Side-chain substitutions in a minibinder against a bacterial endonuclease

An arginine at the start of a short helix stood out on the target, a bacterial endonuclease, because the starting 93-residue minibinder met it with a tyrosine, an isoleucine and an aspartate at once. All structures here were predicted, and every binding outcome was computed from them rather than measured.

Target sequence: MTWHLYILRCCDGSLYTGIARDLQRRLHEHNHGARGARYTRSRRPVCLAYSERFESHGEALRREHQVKRMRREQKLALIRNPGLG

Starting binder: GGPYIQINVKDKKDLKEVAKAAKKFLDDNNVEYKIELEEGEEPYIIIDFINGDKPIISKDKFYEIKFNLSLKLYEEHDDELDIVDGGYPGSDQ

In silico complex, binder last:
Amino acid sequence: MTWHLYILRCCDGSLYTGIARDLQRRLHEHNHGARGARYTRSRRPVCLAYSERFESHGEALRREHQVKRMRREQKLALIRNPGLG
Amino acid sequence: GGPYIQINVKDKKDLKEVAKAAKKFLDDNNVEYKIELEEGEEPYIIIDFINGDKPIISKDKFYEIKFNLSLKLYEEHDDELDIVDGGYPGSDQ
């Protein structure tokens, strides 16, 4: 079962991290309606900047926890150099 | 804004069950919180960790709680939920 860790770039340049099974549907939810996050709703439009695939929900969730604690520069490094992890 | 967790619930019929599970988890972990449920067409739960304008949870505890609550709820509800947070105030975004 495929899960994704993703980073969005918001309209104000800030970065938002989350997980999802379907990146396209999740991106749509962040840009429309109430199912996104309060953080991204006030910073629309948002775009997908980075993603990583995982075979399990728990792996993706663990990665989200790590990435959410990263500094902005570390997140930007992931965006510029995909695959370095 | 203070630190918060939002739980988007796919099916409105699960909203109260998920809220009850979240409350039990938080109570079992001795965490203070405020919880609000939205029962409209896009149902969700907001869990706020503020008193007035002041956070009532540390940054490390907040992310620990978000991670462990998420593990528990996703285990029980799989992809019927989407659990998000807006970060901790003052964090480097």

That arginine was R38. The binder's first strand ran beside target R35 to Y39, while its second helix lay across target L61 and H65. Substitutions always refer to the binder, and each trial was compared with the parent sequence, the best design up to that point.

Trial 1. V9I/K10Y/E41R altered first-strand V9 and loop residue K10, both backbone-bonded to target R35, and loop residue E41, which grazed it. The set was expected to leave binding as it was and was not retained. I9 kept the backbone bond, while Y10 traded it for packing on target R35 and E29 and a hydrogen bond to E29, apparently an even exchange.

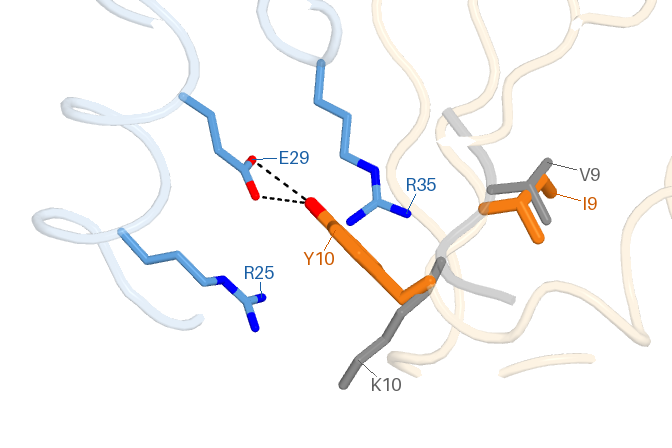
K10Y and V9I near target R25, E29 and R35, with old side chains gray, new ones orange and target residues blue. Only one of the repeated predictions is pictured each time, with dashes for its possible hydrogen bonds; the description keeps to bonds found in a majority of the models.

Trial 2. Y4L/K10R/E41S revisited positions 10 and 41 and replaced first-strand Y4, which packed on target R38 and bonded to the backbone of R38 and Y39. The predicted interaction kept about the strength of the parent sequence, which stayed. L4 preserved only the packing, and R10 approached the like charges of target R25 and R35. The tyrosine's hydrogen bonds thus seemed dispensable.

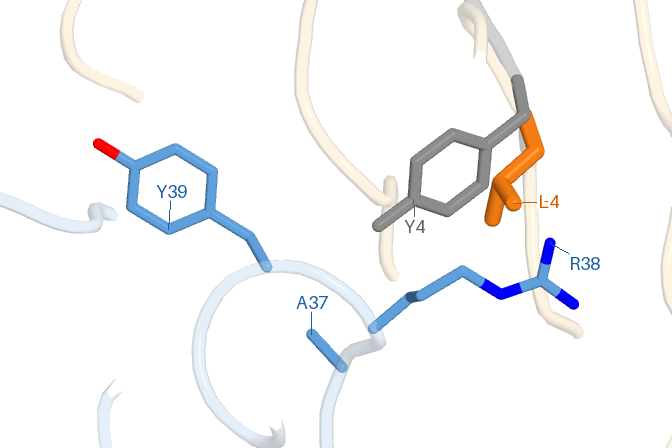
Y4L beside target A37, R38 and Y39.

Trial 3. K10L/F67P changed K10 again, along with F67, which packed from the second helix onto target L61, R62 and H65. The variant was dropped, with far worse predicted binding. No reliable pose emerged. Proline removes the aromatic surface and disrupts helices, making it the likelier cause, although it was not tested alone.

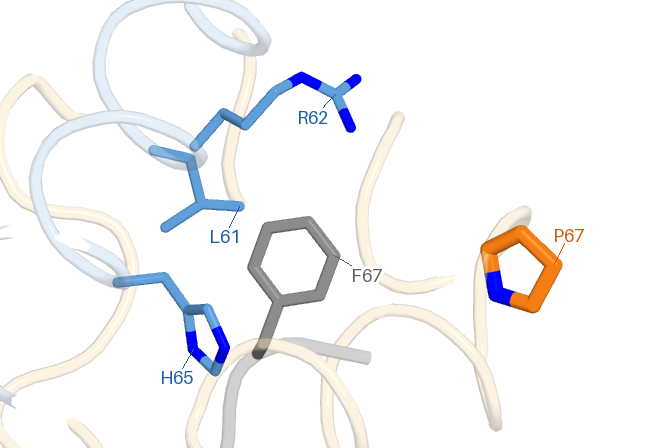
F67P laid onto the earlier design's pose, with target L61, R62 and H65.

Trial 4. E64Q/D82V replaced second-helix E64, which brushed target H65, and fourth-strand D82, which formed a salt bridge with target R26 but lay near acidic E29. Predicted binding rose sharply, and the variant became the parent sequence. Q64 still only brushed H65, and V82 made no lasting contact. However, binder I83 now packed on target R26, and binder D85 exchanged its salt bridge with K68 for one with R26. Relief of repulsion from E29 may have let the strand settle differently.

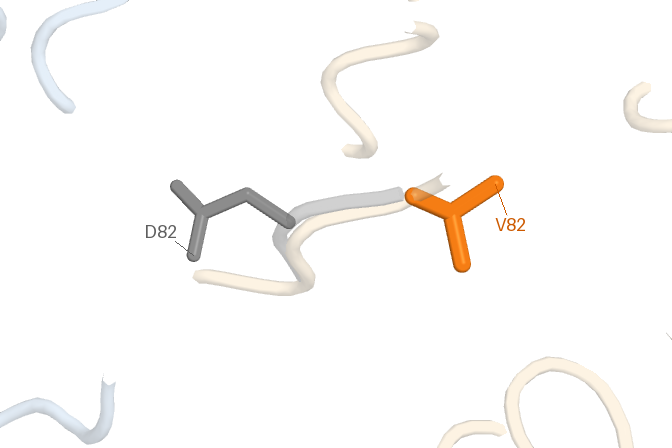
D82V, with the old binder laid onto the new pose and no target residue near enough to draw.

Trial 5. Y63Q/E80D changed second-helix Y63, packed on target K68 and R69, and loop residue E80, packed on and salt-bridged to target R21. In short, much weaker binding was predicted, and the pair was discarded. Q63 scarcely reached the target, and D80 kept only the salt bridge. Both smaller residues probably covered the long stems of these basic side chains less well.

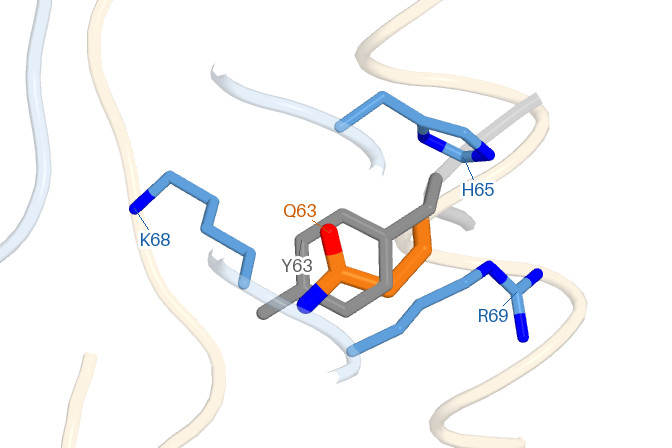
Y63Q near target H65, K68 and R69.

Trial 6. Q6E/N8E made two first-strand amides acidic. Q6 had bonded to the backbone of target G36 and R38, and N8 to that of R35, on which it also packed. The pair was judged a loss for predicted binding and set aside. E6 gained a salt bridge with target R41, and E8 with R26 and R35, but the G36 and R35 backbone bonds vanished and E8 neared target E29. The new ion pairs apparently did not compensate.

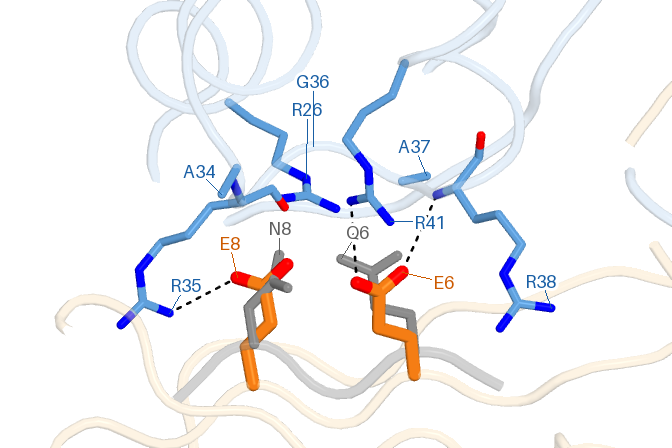
Q6E and N8E among target R26, R35, G36, R38 and R41.

Trial 7. Q64E/V82D/I83V restored two starting residues, at positions with little or no contact, and shortened fourth-strand I83, which packed on target R26. The set was expected to weaken binding greatly and was rejected. D82 regained R26, V83 lost contact, and binder D85 returned to target K68, giving up its hydrogen bond to Y16. The strand seemed to have reverted to its earlier arrangement.

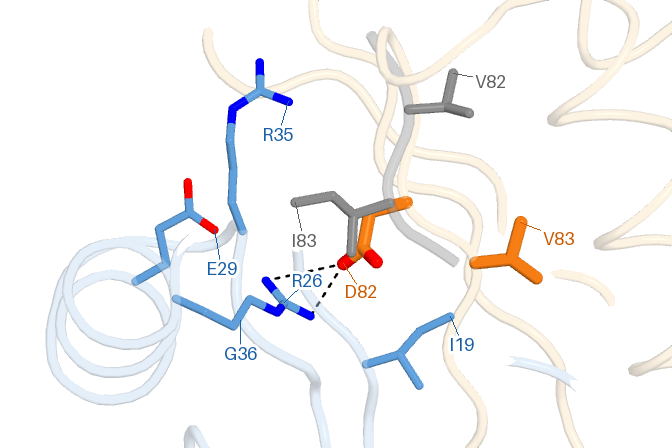
V82D and I83V near target I19, R26, E29, R35 and G36.

Trial 8. Q6E/L71F/Y74M combined the glutamate at position 6 with changes to second-helix L71, packed on target L61, and Y74, packed on target W3 and H57. The modelled interaction roughly matched that of the parent sequence, which was kept. E6 again paired with target R41, F71 packed on R62, and M74 on H57, G58 and L61. This patch appeared to accept other large nonpolar residues, and N8E became the stronger suspect in trial 6.

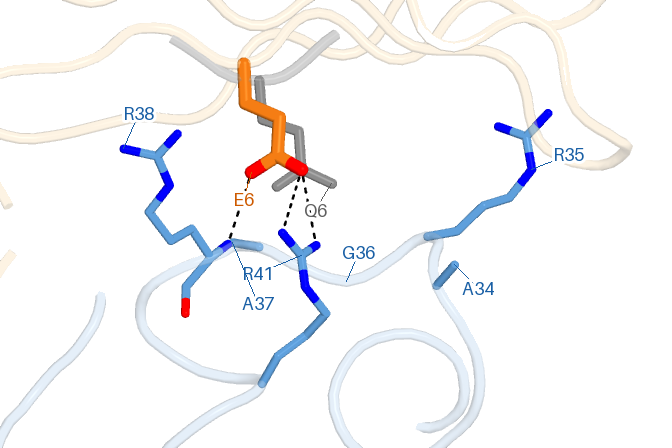
Q6E near target R35, G36, R38 and R41.

Trial 9. K10Q/K66N/D92I altered K10, now only grazing target R35; second-helix K66, salt-bridged to target E64; and tail residue D92, which held target L15 and paired with R72. The variant was dropped, being predicted to bind far worse. Q10 bonded to R35 through its backbone, but neither N66 nor I92 kept a salt bridge, and binder Q93 lost its backbone pairing with L15. The tail had probably come loose.

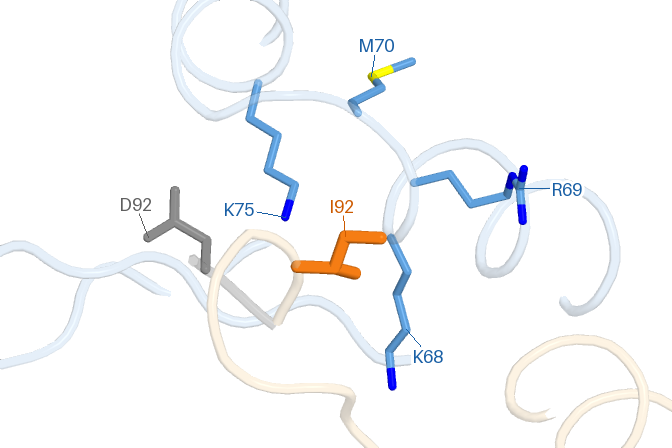
D92I, with the old binder laid onto the new pose, near target K68, R69, M70 and K75.

Trial 10. S70N/D85Y/S91M replaced second-helix S70, packed on target L61; fourth-strand D85, which engaged target Y16, R26 and A37; and tail residue S91, which grazed target Y39. Computed binding fell steeply, and nothing was carried forward. N70 added a hydrogen bond to target H57, and M91 reached Y39 and R72. Y85 bonded to R26 and E29 but abandoned Y16, suggesting that a bulky neutral ring could not stand in for the compact acid.

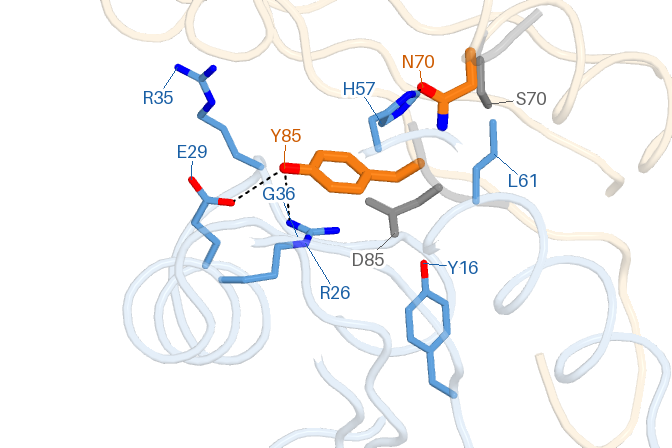
D85Y and S70N with target Y16, R26, E29, H57 and L61.

Trial 11. N8K/F67L/Y74L changed N8, bonded to target R35, and the helical aromatics F67 and Y74, which lay on the surface from target W3 and H57 to H65. The forecast was much poorer binding, so the parent sequence stood. K8 made backbone bonds but brought positive charge near target R26. L67 kept the same partners, while L74 lost W3. Repulsion and reduced packing could both have contributed.

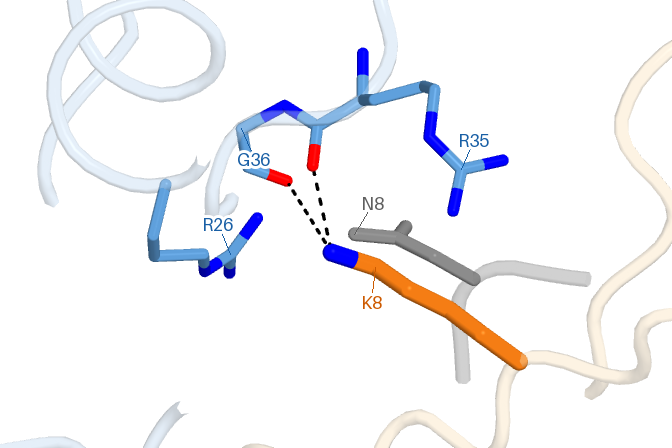
N8K near target R26, R35 and G36.

Trial 12. Y4E/K66F replaced Y4, which contacted target R38 and Y39, and K66, the partner of target E64. The pair counted as a predicted loss and was not kept. E4 formed a salt bridge with R38, whereas F66 merely packed on target E64 and K68. Since leucine had been tolerated at position 4, the lost lysine charge was a plausible cause, though burying a glutamate may also have been costly.

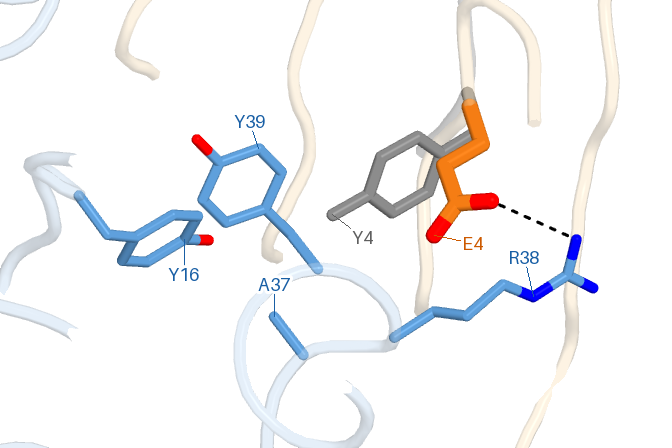
Y4E near target Y16, A37, R38 and Y39.

Trial 13. Q6Y/E41W placed aromatics at Q6, bonded to the backbone of target G36 and R38, and at peripheral E41. The pair was expected to weaken binding severely and was discarded. Y6 bonded to target R41 instead, W41 found no stable partner, and binder V9 lost its bond to R35. Added bulk may have displaced the first strand.

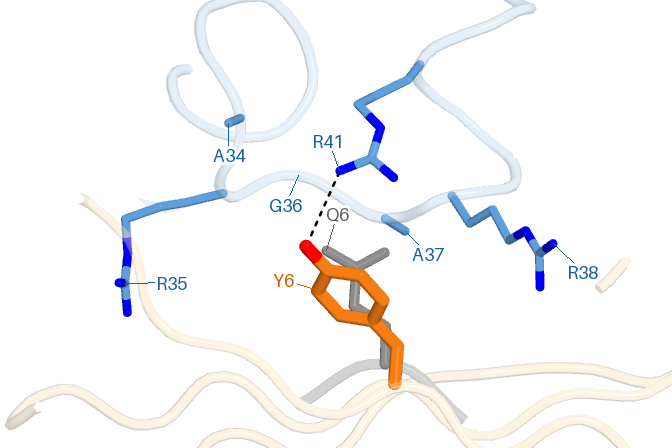
Q6Y beside target R35, G36, R38 and R41.

Trial 14. K66T/Y74H/Q93I changed K66, paired with target E64; Y74, on target W3 and H57; and terminal Q93, backbone-bonded to target L15 and T17. The predicted interaction lost strength against the parent sequence, which remained. H74 and I93 preserved most contacts, but T66 made none, again implicating the salt bridge without isolating it.

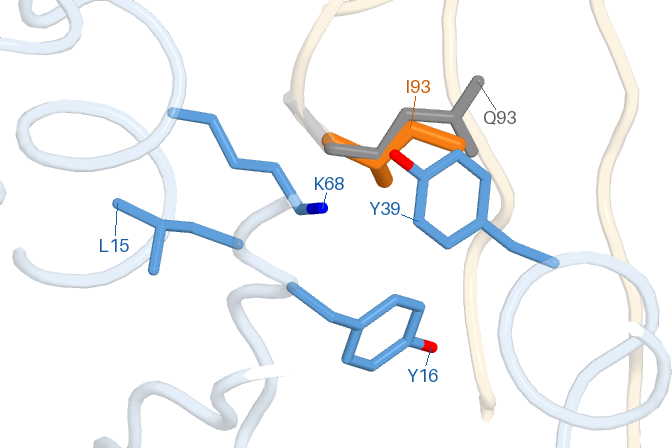
Q93I with target L15, Y16, Y39 and K68.

Trial 15. D85I/D92M removed the aspartates that paired with target R26 and R72. The variant was dropped for far weaker predicted binding. It yielded no dependable pose, so the individual effects were unclear, but nonpolar side chains could supply neither salt bridge.

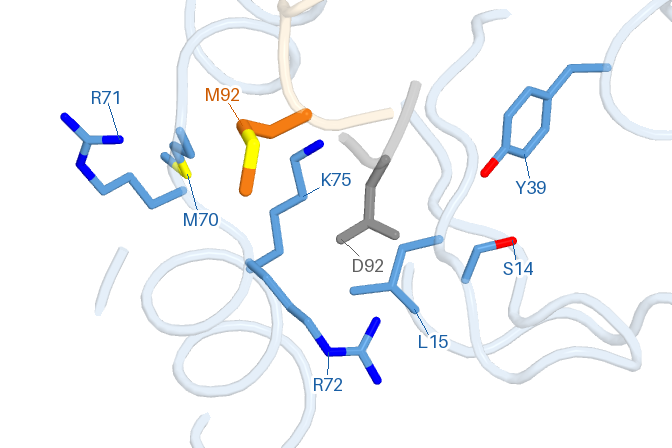
D92M near target L15, Y39, R72 and K75.

Trial 16. E41A/Q64E/S91E altered three residues that only skimmed target R35, H65 and Y39, respectively. Predicted binding went up, and this variant became the parent sequence. A41 and E64 remained marginal, while E91 gained a backbone bond to target Y39. An acid may also have suited nearby target R72, though no single substitution could be credited. The return of binder E64 pointed to D82V as the main contributor in trial 4.

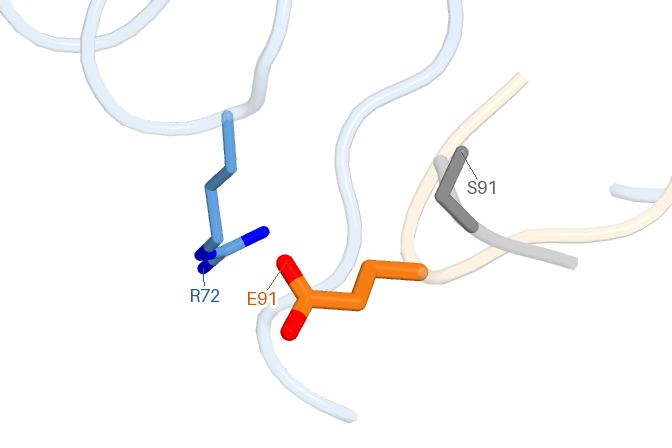
S91E near target R72.

Trial 17. Q6H/E64R replaced Q6, bonded to target G36 and R38, and binder E64, at the edge of target H65. In brief, weaker binding was predicted, and the pair was rejected. H6 kept only the G36 bond, and R64 remained peripheral. A rigid ring may have bridged the backbone less well, and added positive charge may have suited this basic surface poorly.

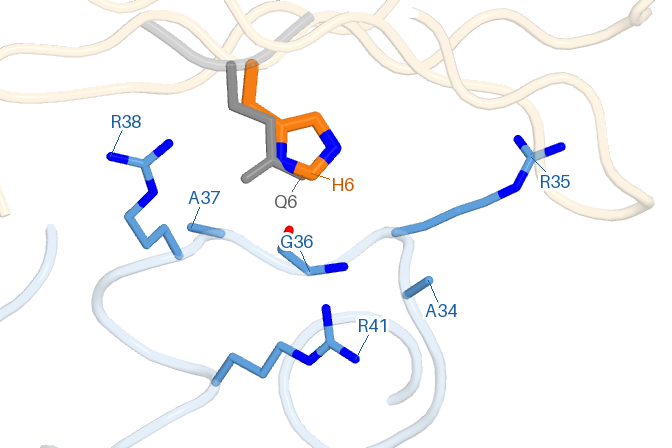
Q6H beside target R35, G36, R38 and R41.

Trial 18. Y4R/I46V/D92H changed Y4, packed on target R38; third-strand I46, which grazed it; and D92, which held target L15 and R72. The set was judged a heavy loss for predicted binding and was not adopted. R4 faced the like charges of target R38 and R41, V46 lost contact, and H92 shifted to Y16 and Y39. Repulsion and the missing salt bridge probably compounded each other.

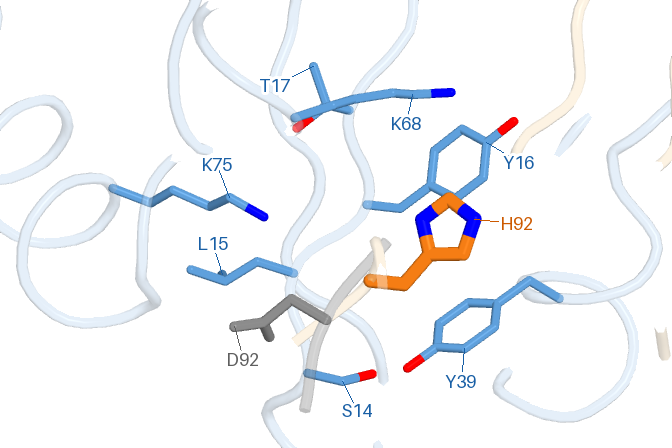
D92H near target L15, Y16, T17, Y39 and K75.

The best design came from trial 16 and carried E41A/D82V/S91E relative to the start. Its modelled interface was confident, and its predicted binding far exceeded that of the starting binder.

Final binder: GGPYIQINVKDKKDLKEVAKAAKKFLDDNNVEYKIELEEGAEPYIIIDFINGDKPIISKDKFYEIKFNLSLKLYEEHDDELVIVDGGYPGEDQ

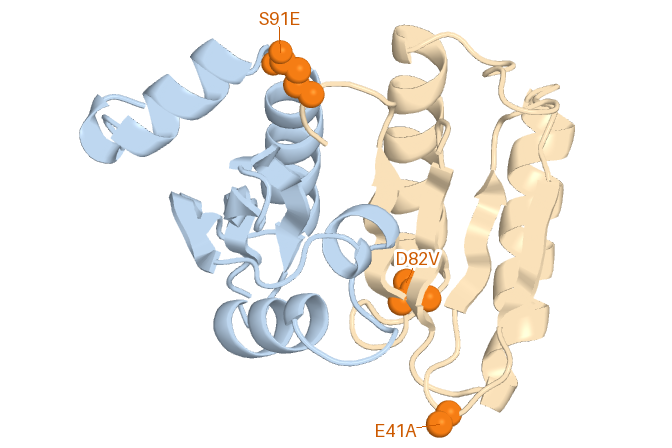
The final complex, with the target pale blue, the binder pale orange and side chains differing from the start as orange spheres.

The predictions favored three regions of contact, although grouped substitutions left individual contributions uncertain. On the binder's first strand, they favored a tyrosine or leucine at position 4 over target R38, with amides at 6 and 8 bonding to the target backbone. On the second helix, they favored aromatics at 63 and 67, large nonpolar residues at 71 and 74 around target L61 and H57, and a lysine at 66 facing target E64. In the last strand and tail, they favored valine at 82, isoleucine at 83, and aspartates at 85 and 92 for target R26 and R72. The features to avoid were acids near target E29, positive charges beside the target's arginines, rings at position 6 and proline in the contacting helix.